# Nanobody edits against Ilyobacter cytochrome c oxidase subunit II

Target, cytochrome c oxidase subunit II from Ilyobacter: MKRILWVIFITFIFISCSGENDGKKINPSDHKVIGEIINGVRVIEVEAYSFAFEPDYIVVNSGEKVKLNFTTRDVTHGFMLKEMNIDVTINPGEISTIEFTTEKSGIYKFKCSVPCGSGHKAMIGYLIVK

Starting nanobody, numbered sequentially along the chain: QVQLQESGGGLVQPGGSLRLSCAASGRLGSNNLMSWFRQAPGKEREFVAVAIRRDNQTFYADSVQGRFTVSRDDAKNTVYLQMNSLKPEDTAVYYCAIIDRVSPDNDDEYWGQGTQVTVSA

Folding the sequences together gives this model.
């Protein structure tokens, strides 16, 4: 009469799986923001190319210092973020840099500010300040 | 012209749950961001959550991460906010906001009128 005892106990240690949020718990500040913290500044690499930004969704925390390092793989582009009075030219062979502090959480549009060809107007992205 | 209609606010006890809805009338493009913001008395409006259509990514303010879930039903042009484990600090007017990328030169930004959420014993 020993066959019954082995089947019963194993089955539902897997009940730990009932938490659908167990497997992919994201640390909100670490997984959703991008870039590296260097000397108290979040440093993010942004590549412009015809006709996009990579990344085109930039996620940062409110109240932090942010440094964007821009490069282009092709022609001259721009980066304009009106709400923060940012307008930067991105030249081939150079790293263009801007620093700013995020204060107010929100979603802020940025776009290419230098005519760069037929898809220039489609070069848009968003800064998400958590 | 898109108009937003919010619903689902109310009074709830700490630890309770509410589900907010925001339906957009009119046409939205295929590339949009549906989001929730809130404003507590005497504070600035703050970001709560966003759902991005392109790749179904969602982002949350740290204060609500793990308690709130944003979702969208694109067939109904509707965004939802499921709010669980509510705290008195969650008391605010909650606003729906939609950014619709209509053309390369313009995006349209729409705001609802807000719905009150009150978390009180």
């Amino acid at each position: 009469m020993k066959r019954i005892l082995w089947v019963i106990f194993i089955t539902f240690i897997f009940i730990s799986c009932s938490g659908e949020n167990d497997g992919k718990k994201i640390n909100p500040s670490d997984h959703k923001v991008i870039g590296e913290i260097i000397n108290g500044v979040r440093v993010i690499e942004v590549e412009a190319y015809s006709f996009a930004f990579e990344p085109d969704y930039i996620v940062v925390n409110s109240g932090e210092k942010v440094k964007l390092n821009f490069t282009t793989r092709d022609v001259t582009h721009g980066f304009m973020l009106k709400e923060m009075n940012i307008d930067v030219t991105i030249n081939p062979g150079e790293i263009s840099t801007i620093e700013f502090t995020t204060e107010k959480s929100g979603i802020y549009k940025f776009k290419c500010s230098v005519p760069c060809g037929s898809g220039h107007k489609a070069m848009i992205g968003y800064l998400i300040v958590k | 012209q898109v108009q937003l209609q919010e619903s689902g606010g109310g009074l709830v006890q700490p630890g309770g749950s509410l589900r907010l809805s925001c339906a957009a009338s009119g046409r939205l493009g295929s590339n949009n961001l549906m989001s929730w913001f809130r404003q507590a008395p005497g504070k600035e409006r703050e970001f709560v959550a966003v759902a991005i259509r392109r790749d179904n990514q969602t982002f949350y303010a740290d204060s609500v991460q793990g308690r709130f879930t944003v979702s969208r039903d694109d067939a109904k042009n509707t965004v939802y906010l499921q709010m669980n484990s509510l705290k008195p600090e969650d008391t605010a007017v909650y606003y729906c906001a939609i950014i619709d990328r209509v053309s390369p030169d313009n995006d349209d930004e729409y705001w609802g009128q807000g719905t009150q959420v009150t978390v009180s014993a």

All structures and binding effects described here came from computation rather than experiment.

## Arg54 to Trp

Changing Arg54 to Trp in CDR2 made the modelled interface deteriorate. The arginine had formed a salt bridge with target Asp56 and rested against target Tyr57. Tryptophan hydrogen-bonded to that tyrosine and reached target Tyr126, but could not pair with the acid. The pose shifted, and binder Phe37 and Ile99 left target Ile107. The new contacts apparently did not repay these losses, and the edit was dropped.

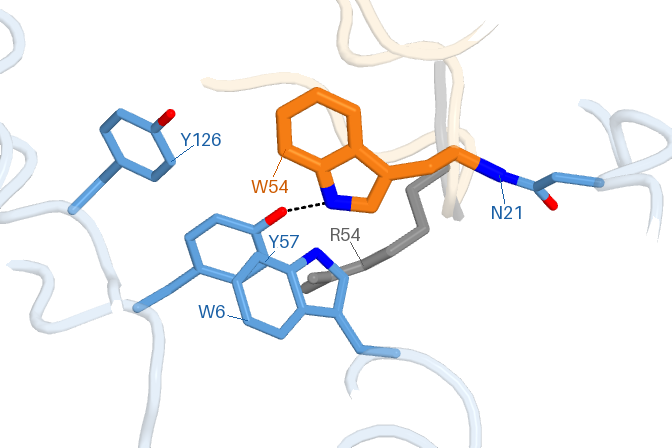
Arg54 to Trp with target Tyr57 and Tyr126; close-ups show the old side chain in gray, the new one in orange and target residues in blue. These views use one predicted model apiece and draw its polar contacts as dashes; the discussion ignores those that don't recur across predictions.

## Asp105 to Phe

The predicted effect of Asp105 to Phe, in CDR3, was positive. The aspartate's salt bridge with target Lys121 gave way to a glancing contact, which hardly explains a gain. The benefit may have come from the accompanying shift in pose: binder Arg45 gained a backbone hydrogen bond to target Lys104, Phe47 met target Gly106 and Arg101 met target Tyr57, although some nonpolar contacts were lost. This mutant became the parent sequence.

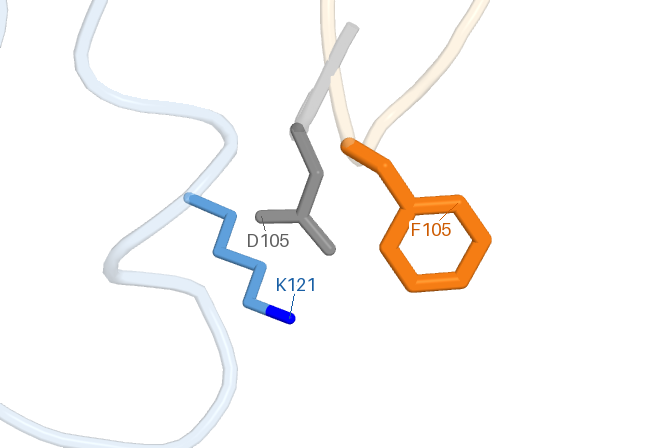
Asp105 to Phe beside target Lys121.

## Gln57 to Lys and Pro104 to Ala

Gln57 to Lys in CDR2, together with Pro104 to Ala in CDR3, was computed to be unfavorable. The glutamine had lain against target His31, whereas lysine found no lasting partner. Alanine, which has the backbone NH that proline lacks, made backbone hydrogen bonds with target Lys111 and Lys121. However, the nanobody moved, breaking the salt bridge from its Arg101 to target Asp56 and pulling its Val50 off target Ile128. Those losses may have outweighed the new bonds. Neither edit was kept.

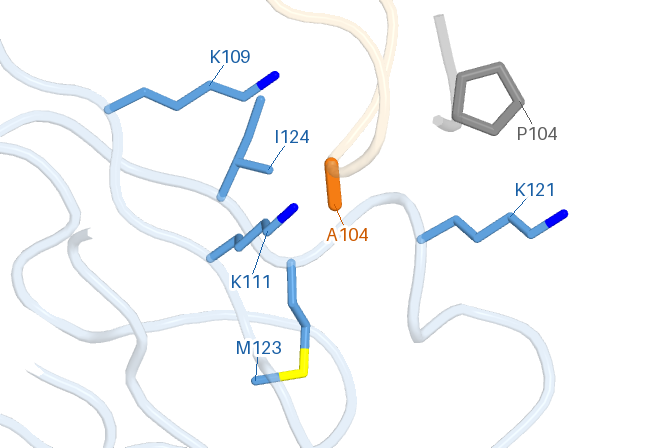
Pro104 to Ala with target Lys111, Lys121 and nearby residues.

## Ser35 to Tyr

With Ser35 to Tyr in CDR1, the modelled interface deteriorated sharply, and no reliable pose emerged. The small serine had only grazed target Ile107, a strand residue central to the nonpolar contacts. There was probably no room for an aromatic ring, and the parent sequence kept its serine.

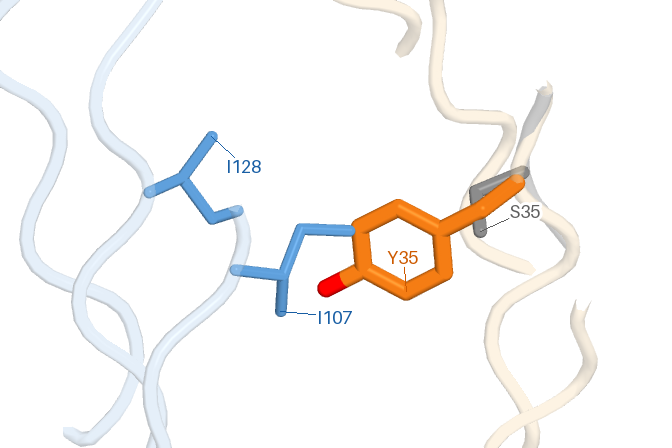
Ser35 to Tyr with target Ile107 and Ile128.

## Asp107 to Glu

Lengthening CDR3's Asp107 to Glu had a negative predicted effect. The aspartate had hydrogen-bonded to target Tyr126 and lain against both that ring and target Ile124. Glutamate kept the hydrogen bond and added a salt bridge to target Lys109, but gave up close packing with the ring. The pose also shifted, separating binder Arg101 from target Tyr57. The shorter acid seemed the better fit and stayed.

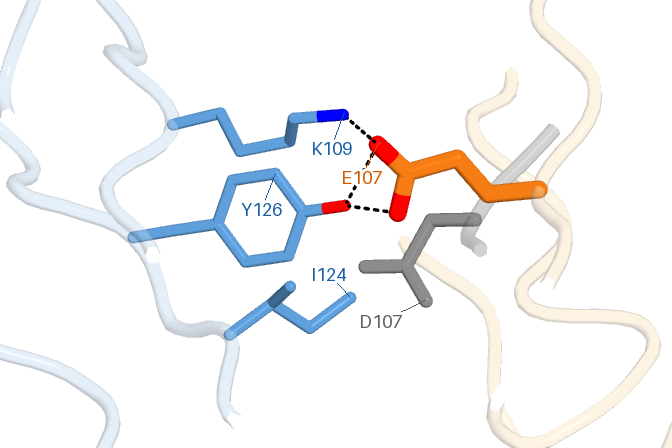
Asp107 to Glu among target Lys109, Ile124 and Tyr126.

## Ser35 to Asp

Ser35 to Asp was computed to be strongly unfavorable and left the nanobody without a dependable placement. A carboxylate in place of the serine beside target Ile107 would probably lose water without finding a partner. Taken with the tyrosine mutant, this suggested that the position tolerated neither bulk nor negative charge. The edit was discarded.

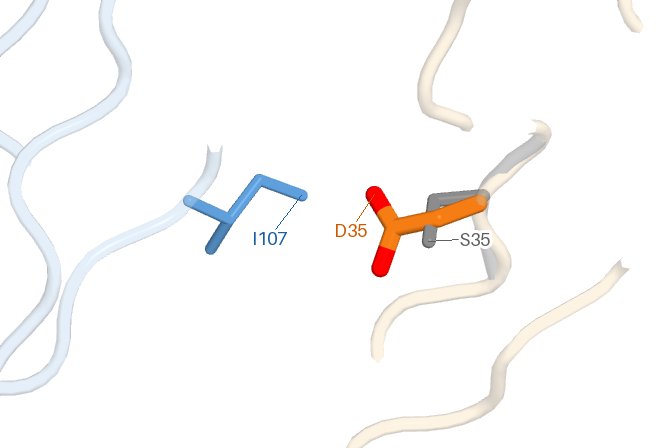
Ser35 to Asp next to target Ile107.

## Ile52 to Gln and Asp107 to Asn

Combining Ile52 to Gln in CDR2 with Asp107 to Asn in CDR3 had a large negative predicted effect. The complex could not be modelled with confidence. One edit put a polar amide where isoleucine had covered target Tyr57, and the other neutralized the hydrogen-bond partner of target Tyr126. Either could have been responsible, and both were dropped.

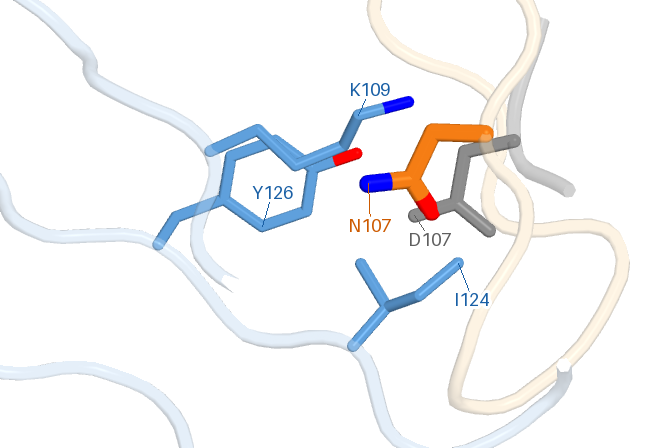
Asp107 to Asn with target Lys109, Ile124 and Tyr126.

## Ile52 to Leu and Pro104 to Arg

The modelled interface improved with Ile52 to Leu and Pro104 to Arg. Leucine preserved the contact with target Tyr57 and also reached target Ile128, while arginine only brushed target Lys121 and Ala122, much as proline had. Fuller coverage of the nonpolar strand surface was a plausible reason, although the edits were not tested apart. Both entered the parent sequence.

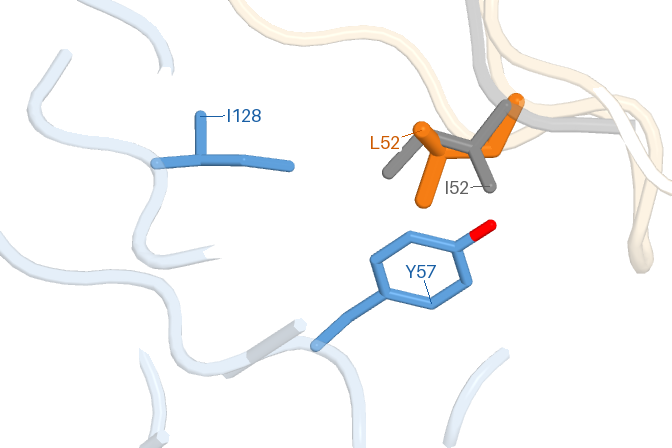
Ile52 to Leu with target Tyr57 and Ile128.

## Asp107 to Asn and Glu109 to Val

A CDR3 mutant carrying Asp107 to Asn and Glu109 to Val was computed to be highly unfavorable, with no trustworthy pose. Binder Glu109 had made no persistent target contact, whereas Asp107 had engaged target Ile124 and Tyr126. That cast suspicion on the asparagine, though removing the glutamate could also have disturbed the loop. The parent sequence retained both acids.

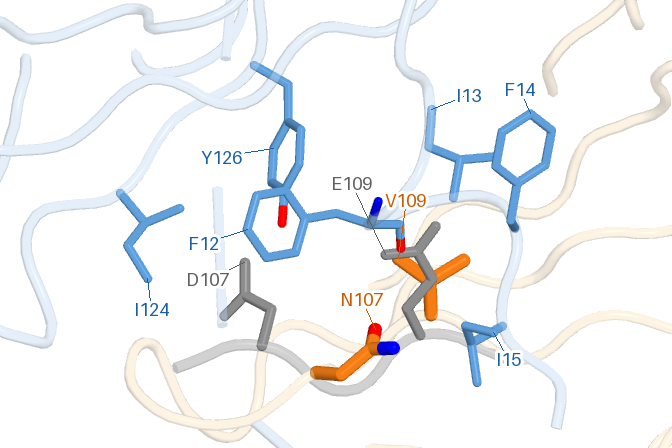
Asp107 to Asn and Glu109 to Val, with target Phe12 to Ile15, Ile124 and Tyr126.

## Gln57 to Arg and Arg104 to Leu

Gln57 to Arg plus Arg104 to Leu caused the modelled interface to deteriorate severely. No convincing arrangement of the chains was found. In the parent sequence, Gln57 had no stable partner and Arg104 only skimmed target Lys121 and Ala122, so the contacts did not explain so large a loss. Neither edit was carried forward.

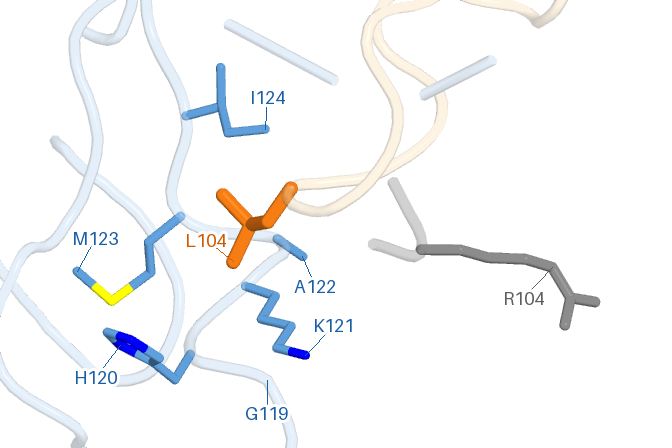
Arg104 to Leu alongside target Gly119 through Ile124.

## Asp107 to Lys

On its own, Asp107 to Lys had a strongly negative predicted effect, leaving the pose unresolved. A short hydrogen-bond acceptor suited to target Tyr126 became a long cation near target Lys109. Loss of that fit and charge repulsion were both likely contributors. The aspartate remained.

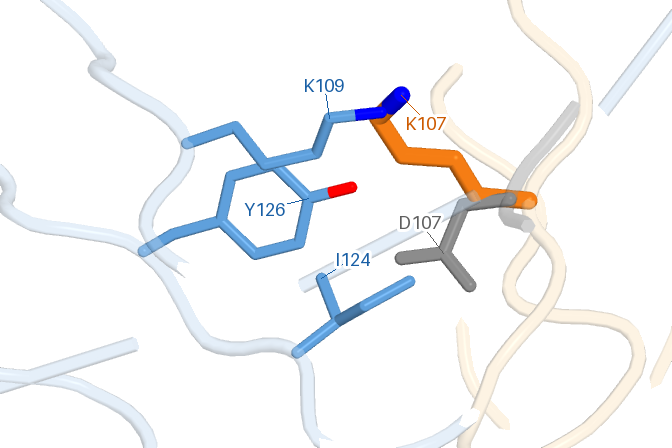
Asp107 to Lys near target Lys109, Ile124 and Tyr126.

## Asn106 to Glu

Asn106 to Glu in CDR3 was computed to be roughly neutral. The asparagine's hydrogen bond to target Lys109 was replaced by faint contacts with target Lys109, Lys111, Lys121 and Ile124. No salt bridge formed, but diffuse attraction to the lysines may have offset the lost bond. The parent sequence was unchanged.

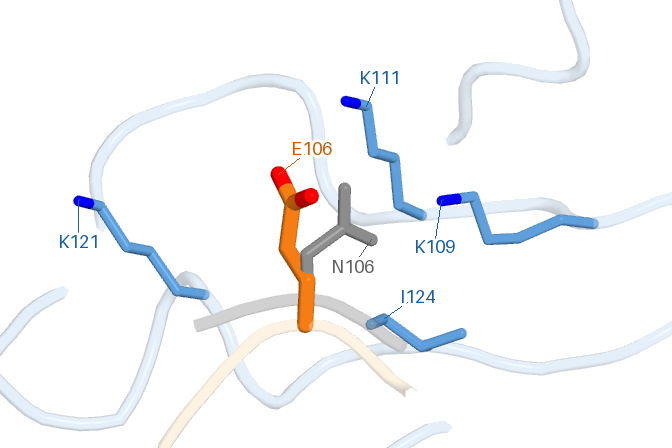
Asn106 to Glu among target Lys109, Lys111, Lys121 and Ile124.

## Ala97 to Gly and Phe105 to Arg

The modelled interface held about level after Ala97 to Gly and Phe105 to Arg, at the base of CDR3 and within it. Neither residue at position 97 engaged the target steadily. Phenylalanine had rested on target Lys121, while arginine made only light contact with target Lys121, Ala122 and Ile124. An aromatic ring at position 105 therefore seemed dispensable. The edits were not adopted.

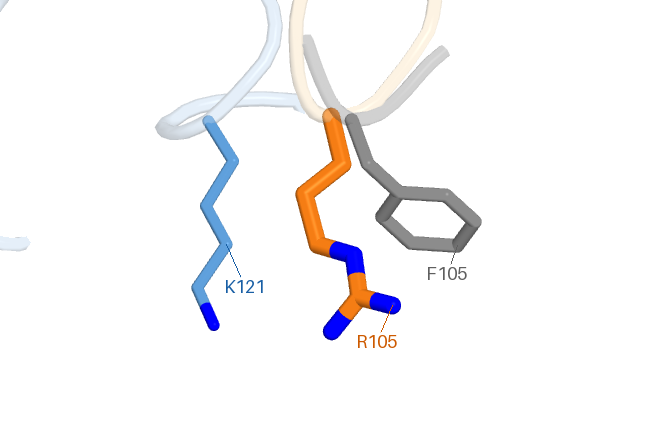
Phe105 to Arg beside target Lys121.

## Asn31 to Asp and Gln57 to Ser

Asn31 to Asp in CDR1, paired with Gln57 to Ser in CDR2, was computed to be favorable. Aspartate maintained the asparagine's hydrogen bond to target Tyr57, despite lying near the like charge of target Asp56. Serine lightly touched target Lys32, where glutamine had made no regular contact, and the pose shifted. A charged acceptor may have strengthened the hydrogen bond, but the contacts did not settle which edit helped. This mutant became the parent sequence.

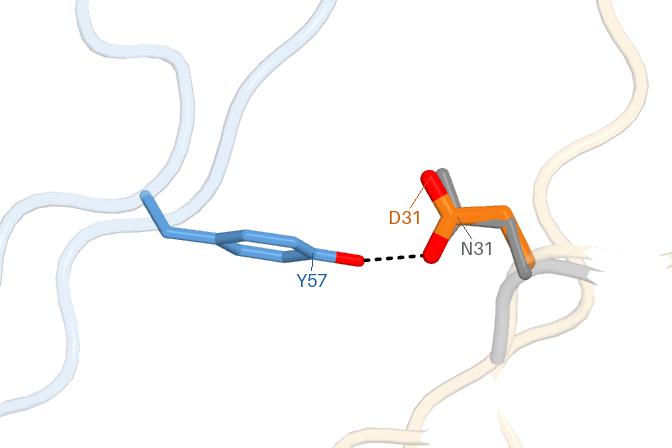
Asn31 to Asp with target Tyr57.

## Phe59 to His and Arg101 to His

The predicted effect of Phe59 to His in CDR2 and Arg101 to His in CDR3 was heavily negative. Phenylalanine had spanned target Lys32, Val59, Ile128 and Lys130; the smaller, more polar histidine retained only Val59. Arginine had formed a salt bridge with target Asp56, hydrogen-bonded to target Tyr57 and the Ile124 backbone, and leaned on target Tyr126. Its replacement kept none of this. A new salt bridge from binder Asp107 to target Lys109 evidently could not compensate, and both edits were rejected.

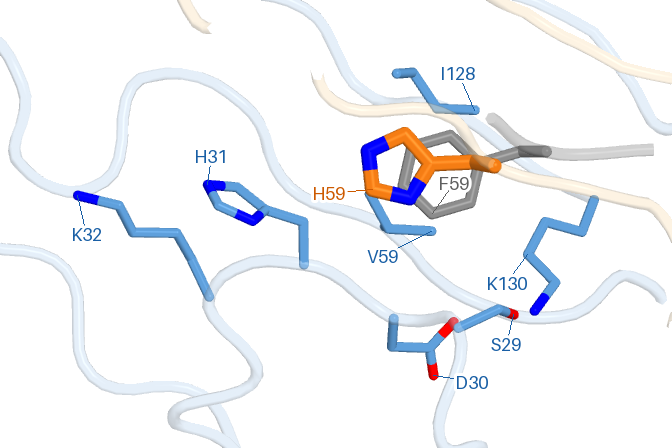
Phe59 to His with target Lys32, Val59, Ile128 and Lys130.

## Leu52 to Asn and Phe105 to Leu

The modelled interface deteriorated greatly with Leu52 to Asn and Phe105 to Leu, and no credible pose remained. Leu52 had bridged target Tyr57 and Ile128, whereas Phe105 had been at the edge of contact with target Lys121. A polar amide over the nonpolar patch was the likelier cause, though this was not isolated. Both edits were dropped.

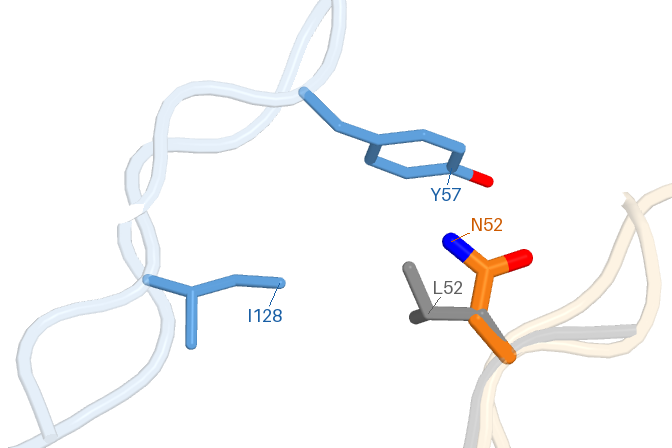
Leu52 to Asn with target Tyr57 and Ile128.

## Thr58 to Tyr and Asp107 to Tyr

Thr58 to Tyr in CDR2 with Asp107 to Tyr in CDR3 was computed to be very unfavorable, giving no well-defined complex. The threonine had no consistent target contact. A bulky ring replacing the aspartate probably disrupted the close fit against target Ile124 and Tyr126, although either edit could have contributed. The parent sequence stood.

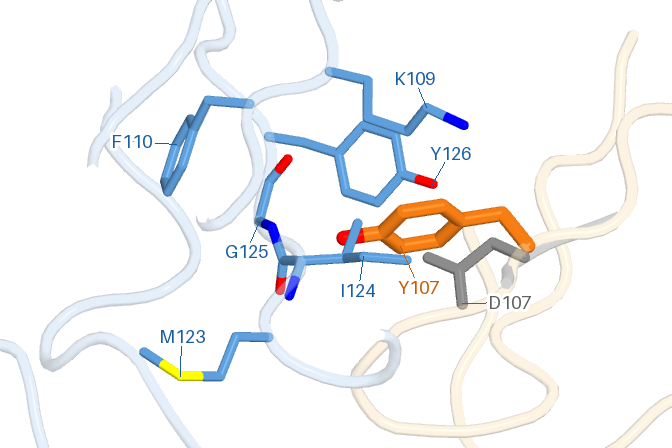
Asp107 to Tyr with target Lys109, Ile124, Tyr126 and their neighbors.

## Final design and target preferences

The best design carried Asn31 to Asp, Ile52 to Leu, Gln57 to Ser, Pro104 to Arg and Asp105 to Phe. Its interface was modelled with confidence and was predicted to be far better than the starting one.

Final sequence: QVQLQESGGGLVQPGGSLRLSCAASGRLGSDNLMSWFRQAPGKEREFVAVALRRDNSTFYADSVQGRFTVSRDDAKNTVYLQMNSLKPEDTAVYYCAIIDRVSRFNDDEYWGQGTQVTVSA

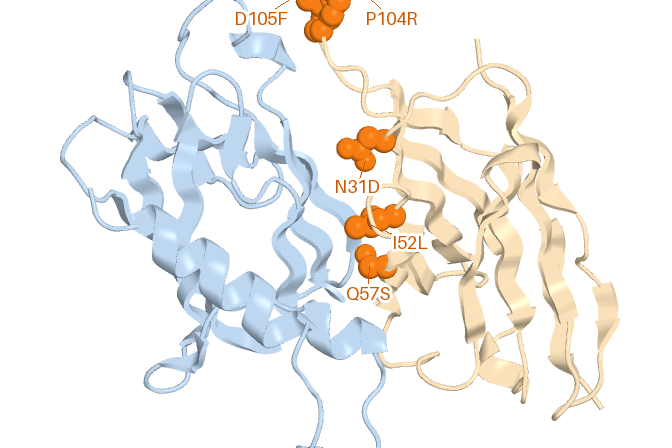
The final complex, with the target in pale blue, the binder in pale orange and side chains that differ from the start as orange spheres.

The predictions favored hydrophobic coverage of the target's strands. Binder Phe37, Phe47 and Val50 covered target Ile107; Leu33 and Leu52 met target Tyr57; Val50, Leu52 and Phe59 shared target Ile128; and Ile99 lay against target Tyr126. Around this patch, the models favored arginines at binder positions 54 and 101 to pair with target Asp56, and a short acid at 107 to hydrogen-bond to target Tyr126. Binder Asp31 supplied a hydrogen bond to target Tyr57, while framework Glu44 and Arg45 engaged target Lys104. Binder positions 105 and 106 appeared more tolerant.

The predictions argued against bulk or negative charge at binder position 35 and against replacing Arg54 or Asp107. Polar residues at 52, long cations at 57 and histidines at 59 and 101 also fared poorly, though only in paired edits. Salt bridges to target Lys109 or Lys121 did not in themselves make a better predicted interface, and a design meant to add one should preserve the fit around target Tyr57, Ile107, Tyr126 and Ile128.